Comparing antibody variants against an Aeromonadales heavy-metal-associated domain

The target is a heavy-metal-associated domain-containing protein from Aeromonadales.

Target sequence: MKVRCDISGLDCPHCAAKLEGLLQKEFAGANLNFAMGSLVLDVNGDGDEEEIVAAAQKIADGFEDGISIELRD

Starting Fv, numbered sequentially along each chain: VH: QVQLVQSGAEVKKPGASVKVSCKASGYSSTVYYIHWVRQAPGQGLEWMGRILVIVGRAKYAPRLQDRVTMTRDTSTSTVYMELSSLRSEDTAVYYCARFSLIKKDKEVVWGQGTTVTVSS VL: DVVMTQSPLSLPVTLGQPASISCKSSQSLVSSEGDTYLNWFQQRPGQSPRRLIYKMSNRDSGVPDRFSGSGSGTDFTLKISRVEAEDVGVYYCMQKLQTPHTFGQGTRLEIK

Co-folded model of the target and the binder:
Amino acid sequence: MKVRCDISGLDCPHCAAKLEGLLQKEFAGANLNFAMGSLVLDVNGDGDEEEIVAAAQKIADGFEDGISIELRD
Amino acid sequence: QVQLVQSGAEVKKPGASVKVSCKASGYSSTVYYIHWVRQAPGQGLEWMGRILVIVGRAKYAPRLQDRVTMTRDTSTSTVYMELSSLRSEDTAVYYCARFSLIKKDKEVVWGQGTTVTVSS
Amino acid sequence: DVVMTQSPLSLPVTLGQPASISCKSSQSLVSSEGDTYLNWFQQRPGQSPRRLIYKMSNRDSGVPDRFSGSGSGTDFTLKISRVEAEDVGVYYCMQKLQTPHTFGQGTRLEIK
């Protein structure tokens, strides 16, 4: 299952790479494109997209203030 | 090494509530679902709902939505299922099951079950 | 709700013979990405359920290769190529595409 998100509020590519690594530890996959402001999450099995985005937001909040992750249609 | 250990059997009167615990051990992540499934004597399996542990957000089967609440305590790695306004038809074995979102983990681990008996 | 219908409900089998269990869903279980969210569970007498098959045809870790799953978007089959004594129990299909997740009625496998 893929969940496609918009992500904003990251300071730099290094911060984006660190957050991507944290997300990759908690999901089946994570691909964060800093330049595009995009985040794609892979999860094992099936989940509610809004719940998965909320999980990613919680991880981002623990990493750095001011990051916003929103579901893309 | 991942285990789910449930609280012990309960005997309740109609109209009471029951709260069953499910403690996870051997697992450090909170990015997983705990599902609750029950089985009345001689009957099949019924899905009751699920909770996403990291955020504490639950989704319930519509038949039980008015009477079931699922919560978690991340400090103790424990999830709770509370069923209120108990009836004799709520007599069942209640199972928790973990569904991991992490690719490397086994996706499903079951608790041992908790027998809840509702009798006058 | 997605209705899951199993047949047969009782399946007596001679040791060493094949067994086949059918499950039908009231709706397609195929996701937008093409995966089919059907699981098979085994429940031995007095035990918690155990997953055998996920996403229609994938065996879970530690499940013997005599178990296999197949199907379409609404019609599914669990096969046991050669039944062993340890296979006694009740088998459930379950859809996991949408909530509420729903089980079939169960198929009781017994040795003749």
């Amino acid at each position: 299952m893929k969940v496609r998100c918009d992500i904003s509020g990251l300071d730099c590519p290094h911060c984006a790479a660190k957050l991507e690594g944290l997300l990759q530890k908690e999901f089946a996959g994570a691909n964060l494109n800093f330049a595009m402001g995009s985040l794609v999450l892979d999860v094992n099995g099936d989940g509610d997209e809004e719940e998965i985005v909320a999980a990613a937001q919680k991880i981002a909040d623990g990493f750095e203030d001011g990051i916003s992750i929103e579901l893309r249609d | 090494q991942v285990q789910l250990v449930q609280s012990g059997a309960e005997v309740k009167k109609p109209g009471a509530s029951v709260k069953v615990s499910c403690k996870a051990s051997g697992y450090s992540s909170t990015v997983y679902y705990i599902h609750w499934v029950r089985q009345a004597p001689g009957q099949g399996l019924e899905w009751m709902g699920r909770i996403l542990v990291i955020v504490g957000r639950a989704k319930y089967a519509p038949r039980l939505q008015d009477r079931v609440t699922m919560t978690r305590d991340t400090s103790t790695s424990t999830v709770y299922m509370e069923l209120s306004s108990l009836r004799s038809e709520d007599t069942a074995v209640y199972y928790c099951a973990r569904f991991s979102l992490i690719k490397k983990d086994k996706e499903v681990v079951w608790g041992q079950g908790t027998t809840v008996t509702v009798s006058s | 709700d997605v209705v899951m219908t199993q047949s047969p409900l009782s399946l007596p089998v001679t040791l060493g013979q094949p067994a086949s269990i059918s499950c039908k869903s009231s709706q397609s279980l195929v996701s937008s990405e093409g995966d089919t969210y059907l699981n098979w569970f085994q429940q031995r007498p007095g035990q918690s359920p155990r997953r055998l098959i996920y996403k229609m045809s994938n065996r879970d870790s530690g499940v013997p290769d005599r178990f296999s799953g197949s199907g379409s978007g609404t019609d599914f089959t669990l096969k046991i190529s050669r039944v062993e004594a340890e296979d006694v129990g009740v088998y459930y299909c379950m859809q996991k595409l949408q909530t509420p997740h729903t089980f079939g009625q169960g198929t009781r496998l017994e040795i003749k």

All structures and binding outcomes here are computer predictions rather than measurements.

Relative to the starting design, heavy-chain Y33K+L101N makes the antibody a far poorer predicted binder. Y33 lies against target G47 and hydrogen-bonds to target E51, while L101 pairs backbone to backbone with target N44. The variant cannot be placed reliably, and neither replacement can be blamed individually. The start remains the baseline.

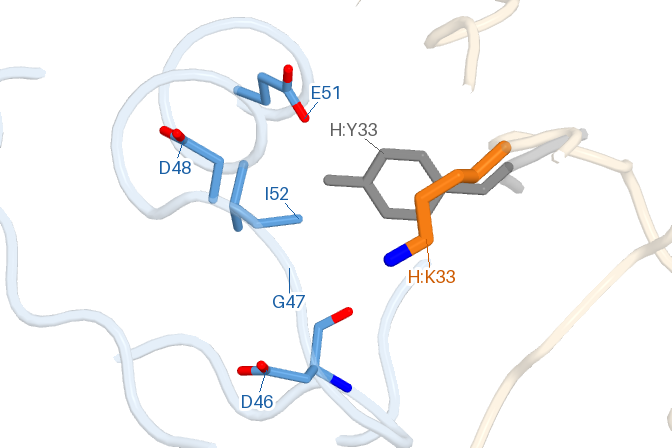
Heavy-chain Y33K overlaid on the earlier pose, with the old side chain gray, the new one orange and target residues, including G47 and E51, blue. Only one of the repeated predictions is pictured each time, with dashes for its possible hydrogen bonds; a bond that most other predictions lack is treated as absent in the text.

Carrying heavy-chain I102N, the antibody forms a much stronger modelled interaction. The isoleucine rests against target E26. Asparagine keeps the backbone hydrogen bond to target N44, touches target F27 and bonds to the backbone of target K25. Heavy-chain T30 and V31 also gain hydrogen bonds to target E26. A small amide seems well suited to the backbone groups at this helix end. This becomes the baseline.

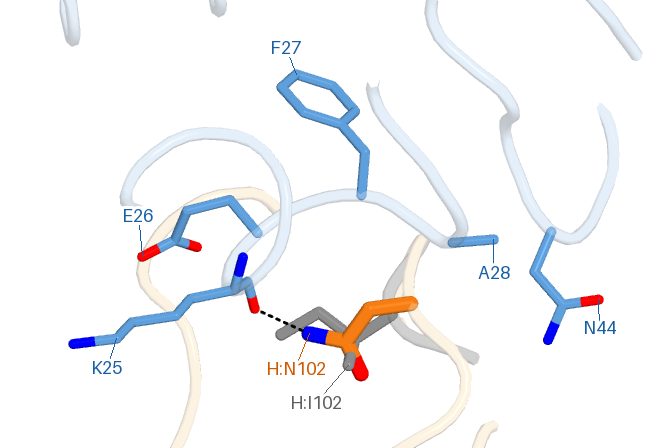
Heavy-chain I102N near target K25, F27 and N44.

With heavy-chain Y33K alone, the predicted grip is far looser, and no dependable binding arrangement emerges. Lysine might look attractive beside target E51, but a flexible charged chain probably cannot replace a ring that both covers target G47 and positions a hydrogen bond.

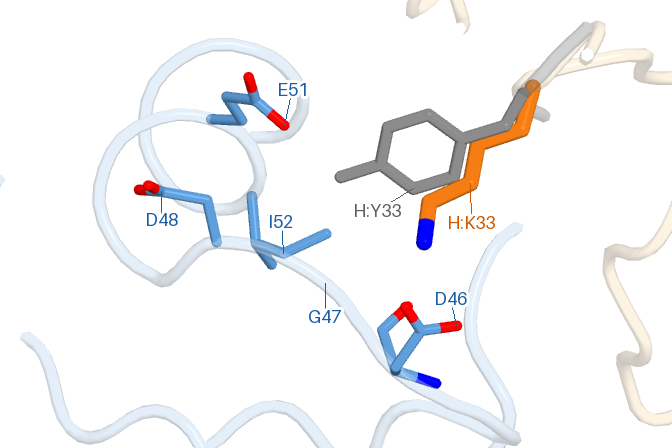
Heavy-chain Y33K overlaid on the earlier pose near target G47, D48 and E51.

Heavy-chain R57K + light-chain E33W versus the baseline gives the baseline a large predicted advantage. R57 leans on target E51, whereas the shorter lysine finds no lasting partner. Tryptophan touches target M1 and K2 but gives up glutamate's hydrogen bond to the K2 backbone. Either loss could matter.

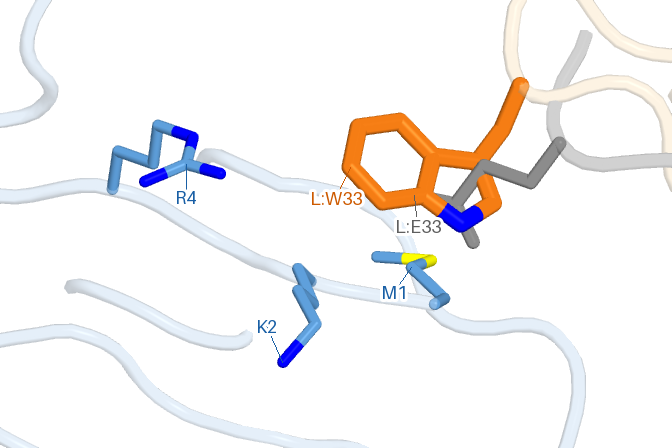
Light-chain E33W near target M1 and K2.

The antibody with heavy-chain S29K+R57I is a stronger predicted hit. Lysine lies along target E26, which serine only grazes, and isoleucine retains the contact with target E51, suggesting that position 57 needs no positive charge. Heavy-chain I54, V55 and S100 gain contacts with target I59, K58 and N44, respectively, although some contacts with target A28 and D46 disappear. Both replacements enter the baseline, their separate contributions unknown.

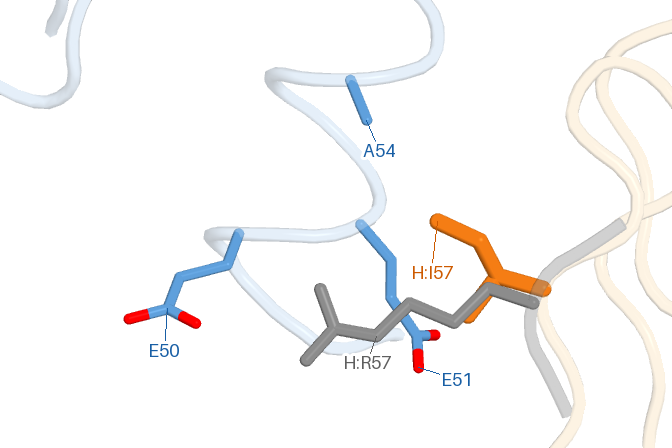
Heavy-chain R57I near target E50, E51 and A54.

With heavy-chain I54F, affinity is expected to decrease. Phenylalanine meets the same target helix residues as isoleucine, A55, K58 and I59, and its backbone adds a hydrogen bond to K58. However, heavy-chain R72 now sits near that like-charged lysine, and contacts with target E26 and V43 are lost. The larger ring may shift the antibody unfavorably.

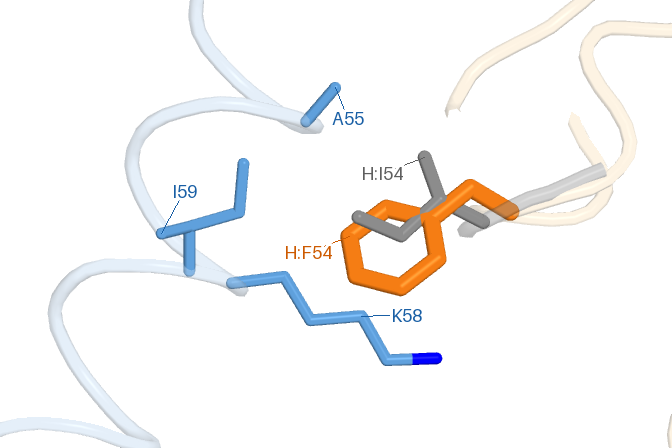
Heavy-chain I54F near target A55, K58 and I59.

Heavy-chain L101V yields a roughly equivalent predicted binder. Leucine's contacts with target V43 and I52 give way to valine's with target F27, while the backbone pairing with target N44 survives. That pairing may matter more than the exact aliphatic shape. The baseline keeps leucine.

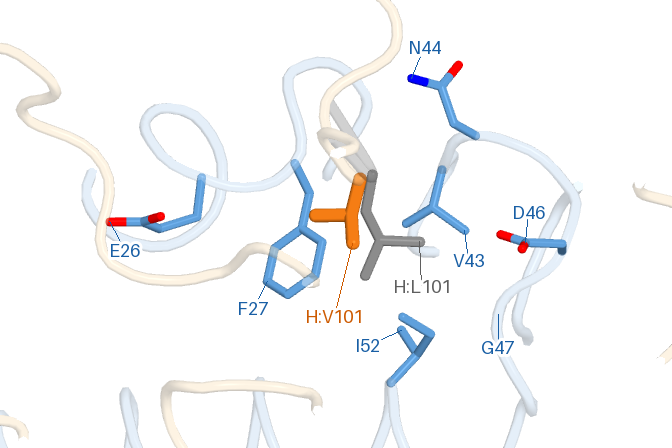
Heavy-chain L101V near target F27, V43, N44 and I52.

Carrying heavy-chain N102T + light-chain E33D, the antibody forms a weaker computed interaction. Threonine loses the hydrogen bonds that N102 makes with target E26 and N44. Aspartate, one carbon shorter than glutamate, no longer bonds to the backbone of target K2. Heavy-chain K103 also loses its salt bridge to target D42, so there are several possible causes.

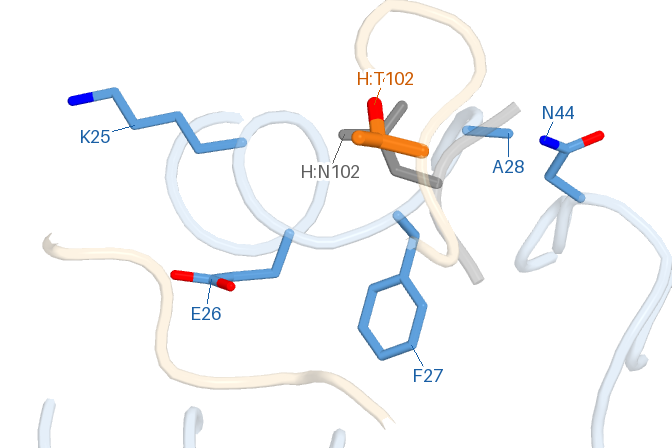
Heavy-chain N102T near target E26, F27 and N44.

The heavy-chain I54Y+F99K variant's modelled grip is much looser than the baseline's. Lysine forms a salt bridge with target D46, which F99 hardly reaches. Tyrosine keeps the helix contacts, but, as with phenylalanine there, heavy-chain R72 approaches target K58. Heavy-chain Y33 also loses its bond to the backbone of target D48. Ring bulk or the cost of burying a charge could outweigh the new ion pair.

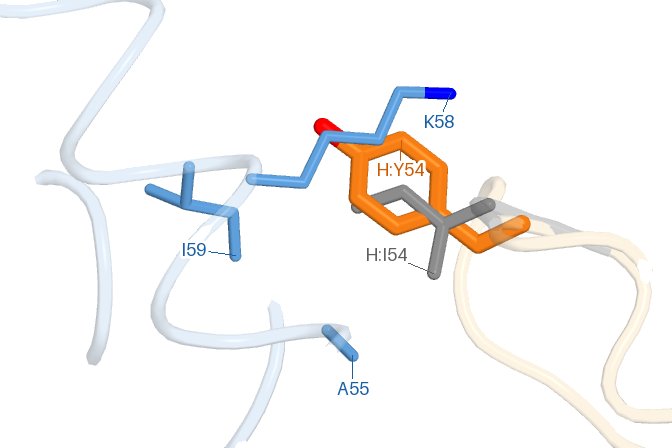
Heavy-chain I54Y near target A55, K58 and I59.

Between heavy-chain V55Q and the baseline, the prediction strongly favors the baseline. Glutamine preserves valine's contacts with target A54 and K58 and adds a hydrogen bond to the A54 backbone. Meanwhile, heavy-chain K29 loses its packing against target E26, and heavy-chain L101 and K103 theirs against target V43. Accommodating the longer polar side chain may unsettle the other loops.

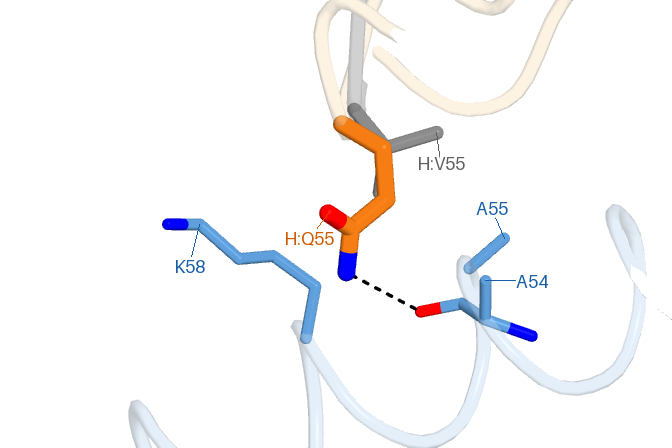
Heavy-chain V55Q near target A54, A55 and K58.

The antibody with heavy-chain K103I is a stronger computed hit. Lysine lies against target D42 and V43 and forms a salt bridge with D42. Isoleucine gives up the bridge, still touches both residues and adds target G29, while heavy-chain K106 gains a hydrogen bond to target N44. Nonpolar packing against this strand appears more valuable than the ion pair. This replacement joins the baseline.

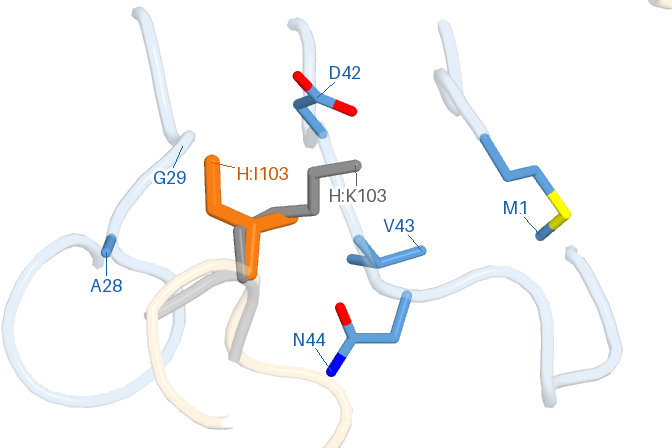
Heavy-chain K103I near target G29, D42 and V43.

With heavy-chain K29F+I103P, predicted affinity falls. Phenylalanine touches target K25 but lacks lysine's hydrogen bond to that backbone and its contact with target E26. Proline trades target G29, D42 and V43 for A28 and N44, and heavy-chain S100 and N102 lose their backbone bonds to target N44. Proline may distort the loop, though its effect is not isolated.

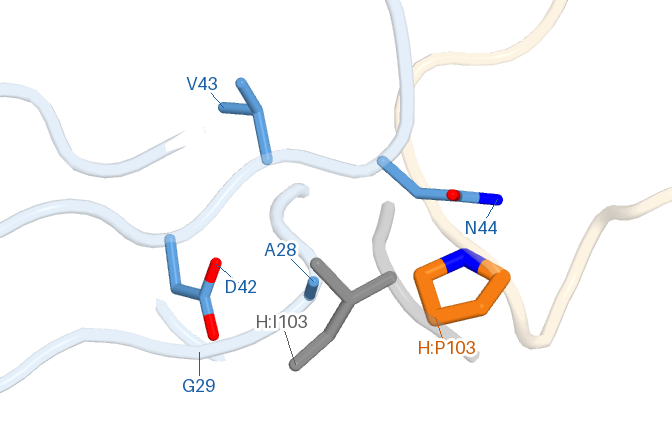
Heavy-chain I103P near target A28, V43 and N44.

Relative to the baseline, heavy-chain V31K+L52H makes a far poorer binder in the prediction. V31 nestles among target E26, F27 and A55, and L52 rests on target E51. Charged or polar replacements may fit badly there, but without a trustworthy structure for the variant, that remains a guess.

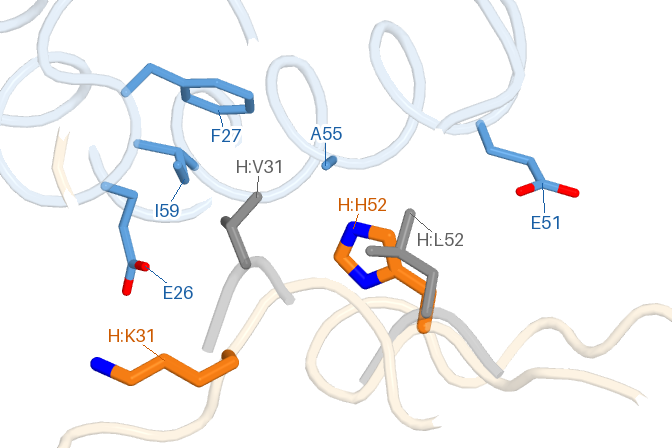
Heavy-chain V31K+L52H overlaid on the earlier pose near target E26, F27 and E51.

Carrying heavy-chain N102Y, the antibody is predicted to interact more weakly. Tyrosine settles against target F27 and A28, but the backbone bond from position 102 to target N44 disappears, as does heavy-chain K106's bond to the same residue. The ring plausibly pushes CDR-H3 out of position.

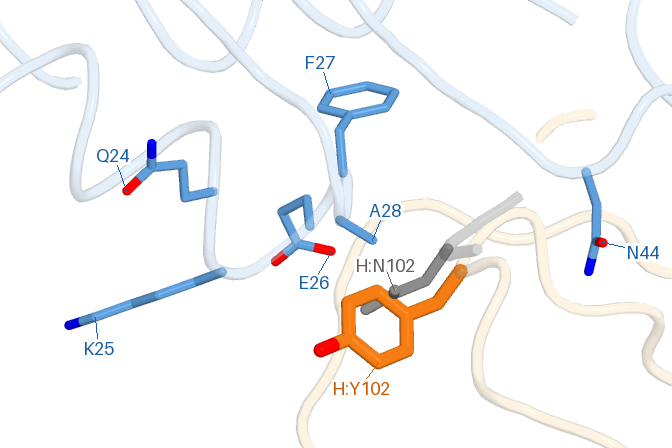
Heavy-chain N102Y near target F27, A28 and N44.

The heavy-chain K59Y variant's computed grip is far looser. Lysine forms salt bridges with target D48 and E51, whereas tyrosine only brushes E51. This acidic patch appears to need a positive partner that a neutral ring cannot supply.

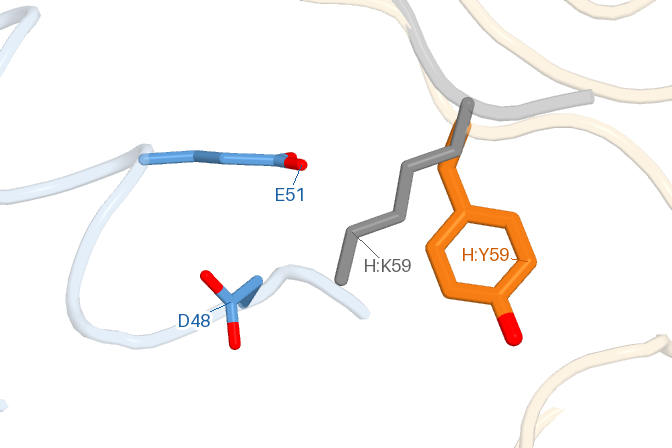
Heavy-chain K59Y near target D48 and E51.

Heavy-chain N102I versus the baseline is a wide predicted win for the baseline. The restored isoleucine contacts target E26 and F27 without bonding to target N44, and its heavy-chain neighbors L101 and I103 lose contacts. Since isoleucine also fares poorly in the starting design, where the N44 bond is present, a mismatch with the polar helix end is the more consistent interpretation.

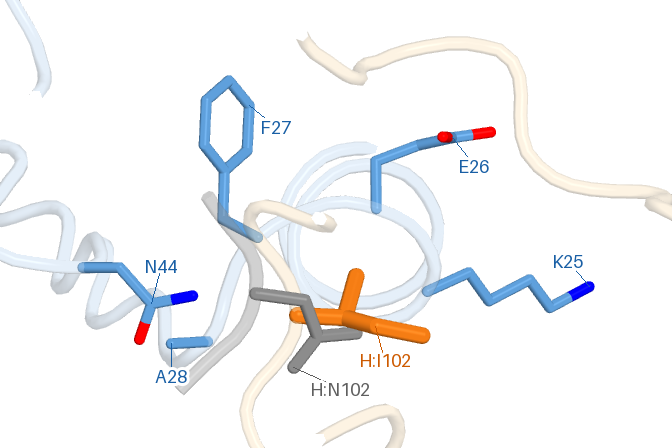
Heavy-chain N102I near target E26, F27 and N44.

The antibody with heavy-chain S28D is predicted to be a comparable hit. Serine only skims target E26 and aspartate makes no persistent contact, so this position probably lies too far out to contribute much. The baseline keeps serine.

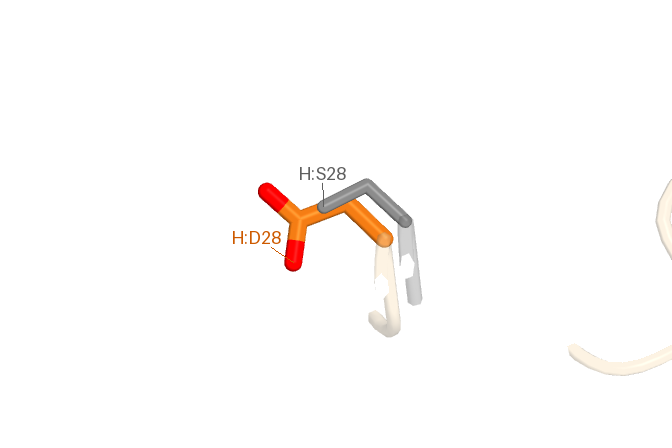
Heavy-chain S28D, with no target residue close enough to draw.

With heavy-chain D105G+K106R, affinity is expected to drop sharply. Both original residues hydrogen-bond to target N44, D105 through its backbone, and both replacements scarcely reach it. Glycine may loosen the loop, or arginine may not fit the lysine's space; this variant cannot separate the two.

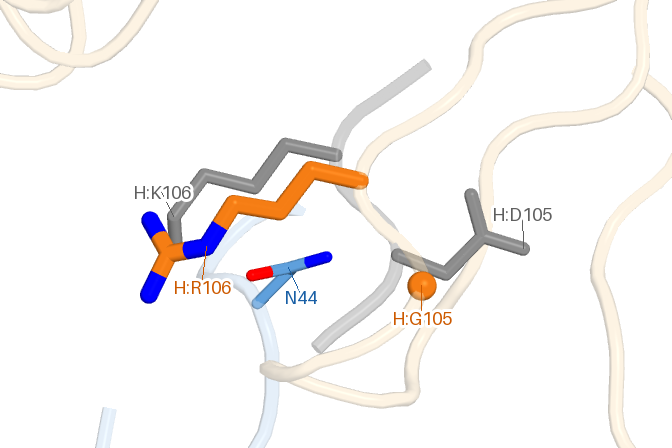
Heavy-chain D105G+K106R near target N44.

The best design overall carries heavy-chain S29K+R57I+I102N+K103I and is predicted to bind far better than the start.

Final sequence: VH: QVQLVQSGAEVKKPGASVKVSCKASGYSKTVYYIHWVRQAPGQGLEWMGRILVIVGIAKYAPRLQDRVTMTRDTSTSTVYMELSSLRSEDTAVYYCARFSLNIKDKEVVWGQGTTVTVSS VL: DVVMTQSPLSLPVTLGQPASISCKSSQSLVSSEGDTYLNWFQQRPGQSPRRLIYKMSNRDSGVPDRFSGSGSGTDFTLKISRVEAEDVGVYYCMQKLQTPHTFGQGTRLEIK

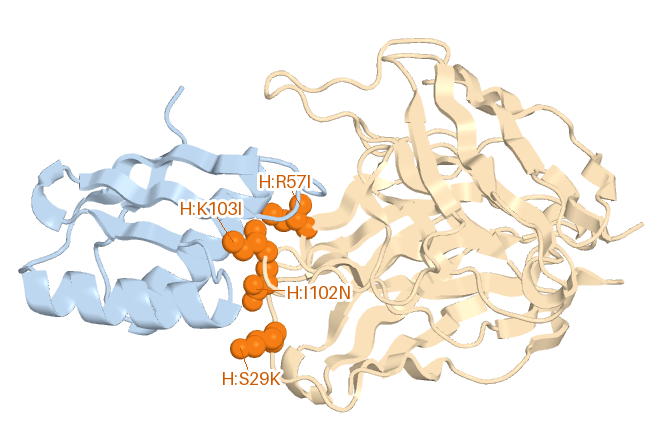
The final complex, with the target pale blue, the antibody pale orange and side chains differing from the start as orange spheres.

The predictions favor a CDR-H3 that surrounds target N44 with hydrogen bonds, from the backbones of heavy-chain S100, L101, N102 and D105 and from heavy-chain K106. Within that loop, they prefer asparagine at 102 and isoleucine at 103, and accept leucine or valine at 101.

Around target D48 and E51, the favored arrangement has heavy-chain Y33 and a positive K59, with heavy-chain R50 supplying another salt bridge. Aliphatic side chains at heavy-chain 31, 52, 54, 55 and 57 cover the target's helical surface. Heavy-chain K29 and light-chain E33 reach the backbones of target K25 and K2, though the evidence for both comes only from paired replacements.

The predictions argue against rings at heavy-chain 54, 59 or 102, isoleucine at 102, lysine at 33, glutamine at 55, and the glycine and arginine pair at 105 and 106. An added hydrogen bond or salt bridge seems to be worth little here if the neighboring loops lose their fit.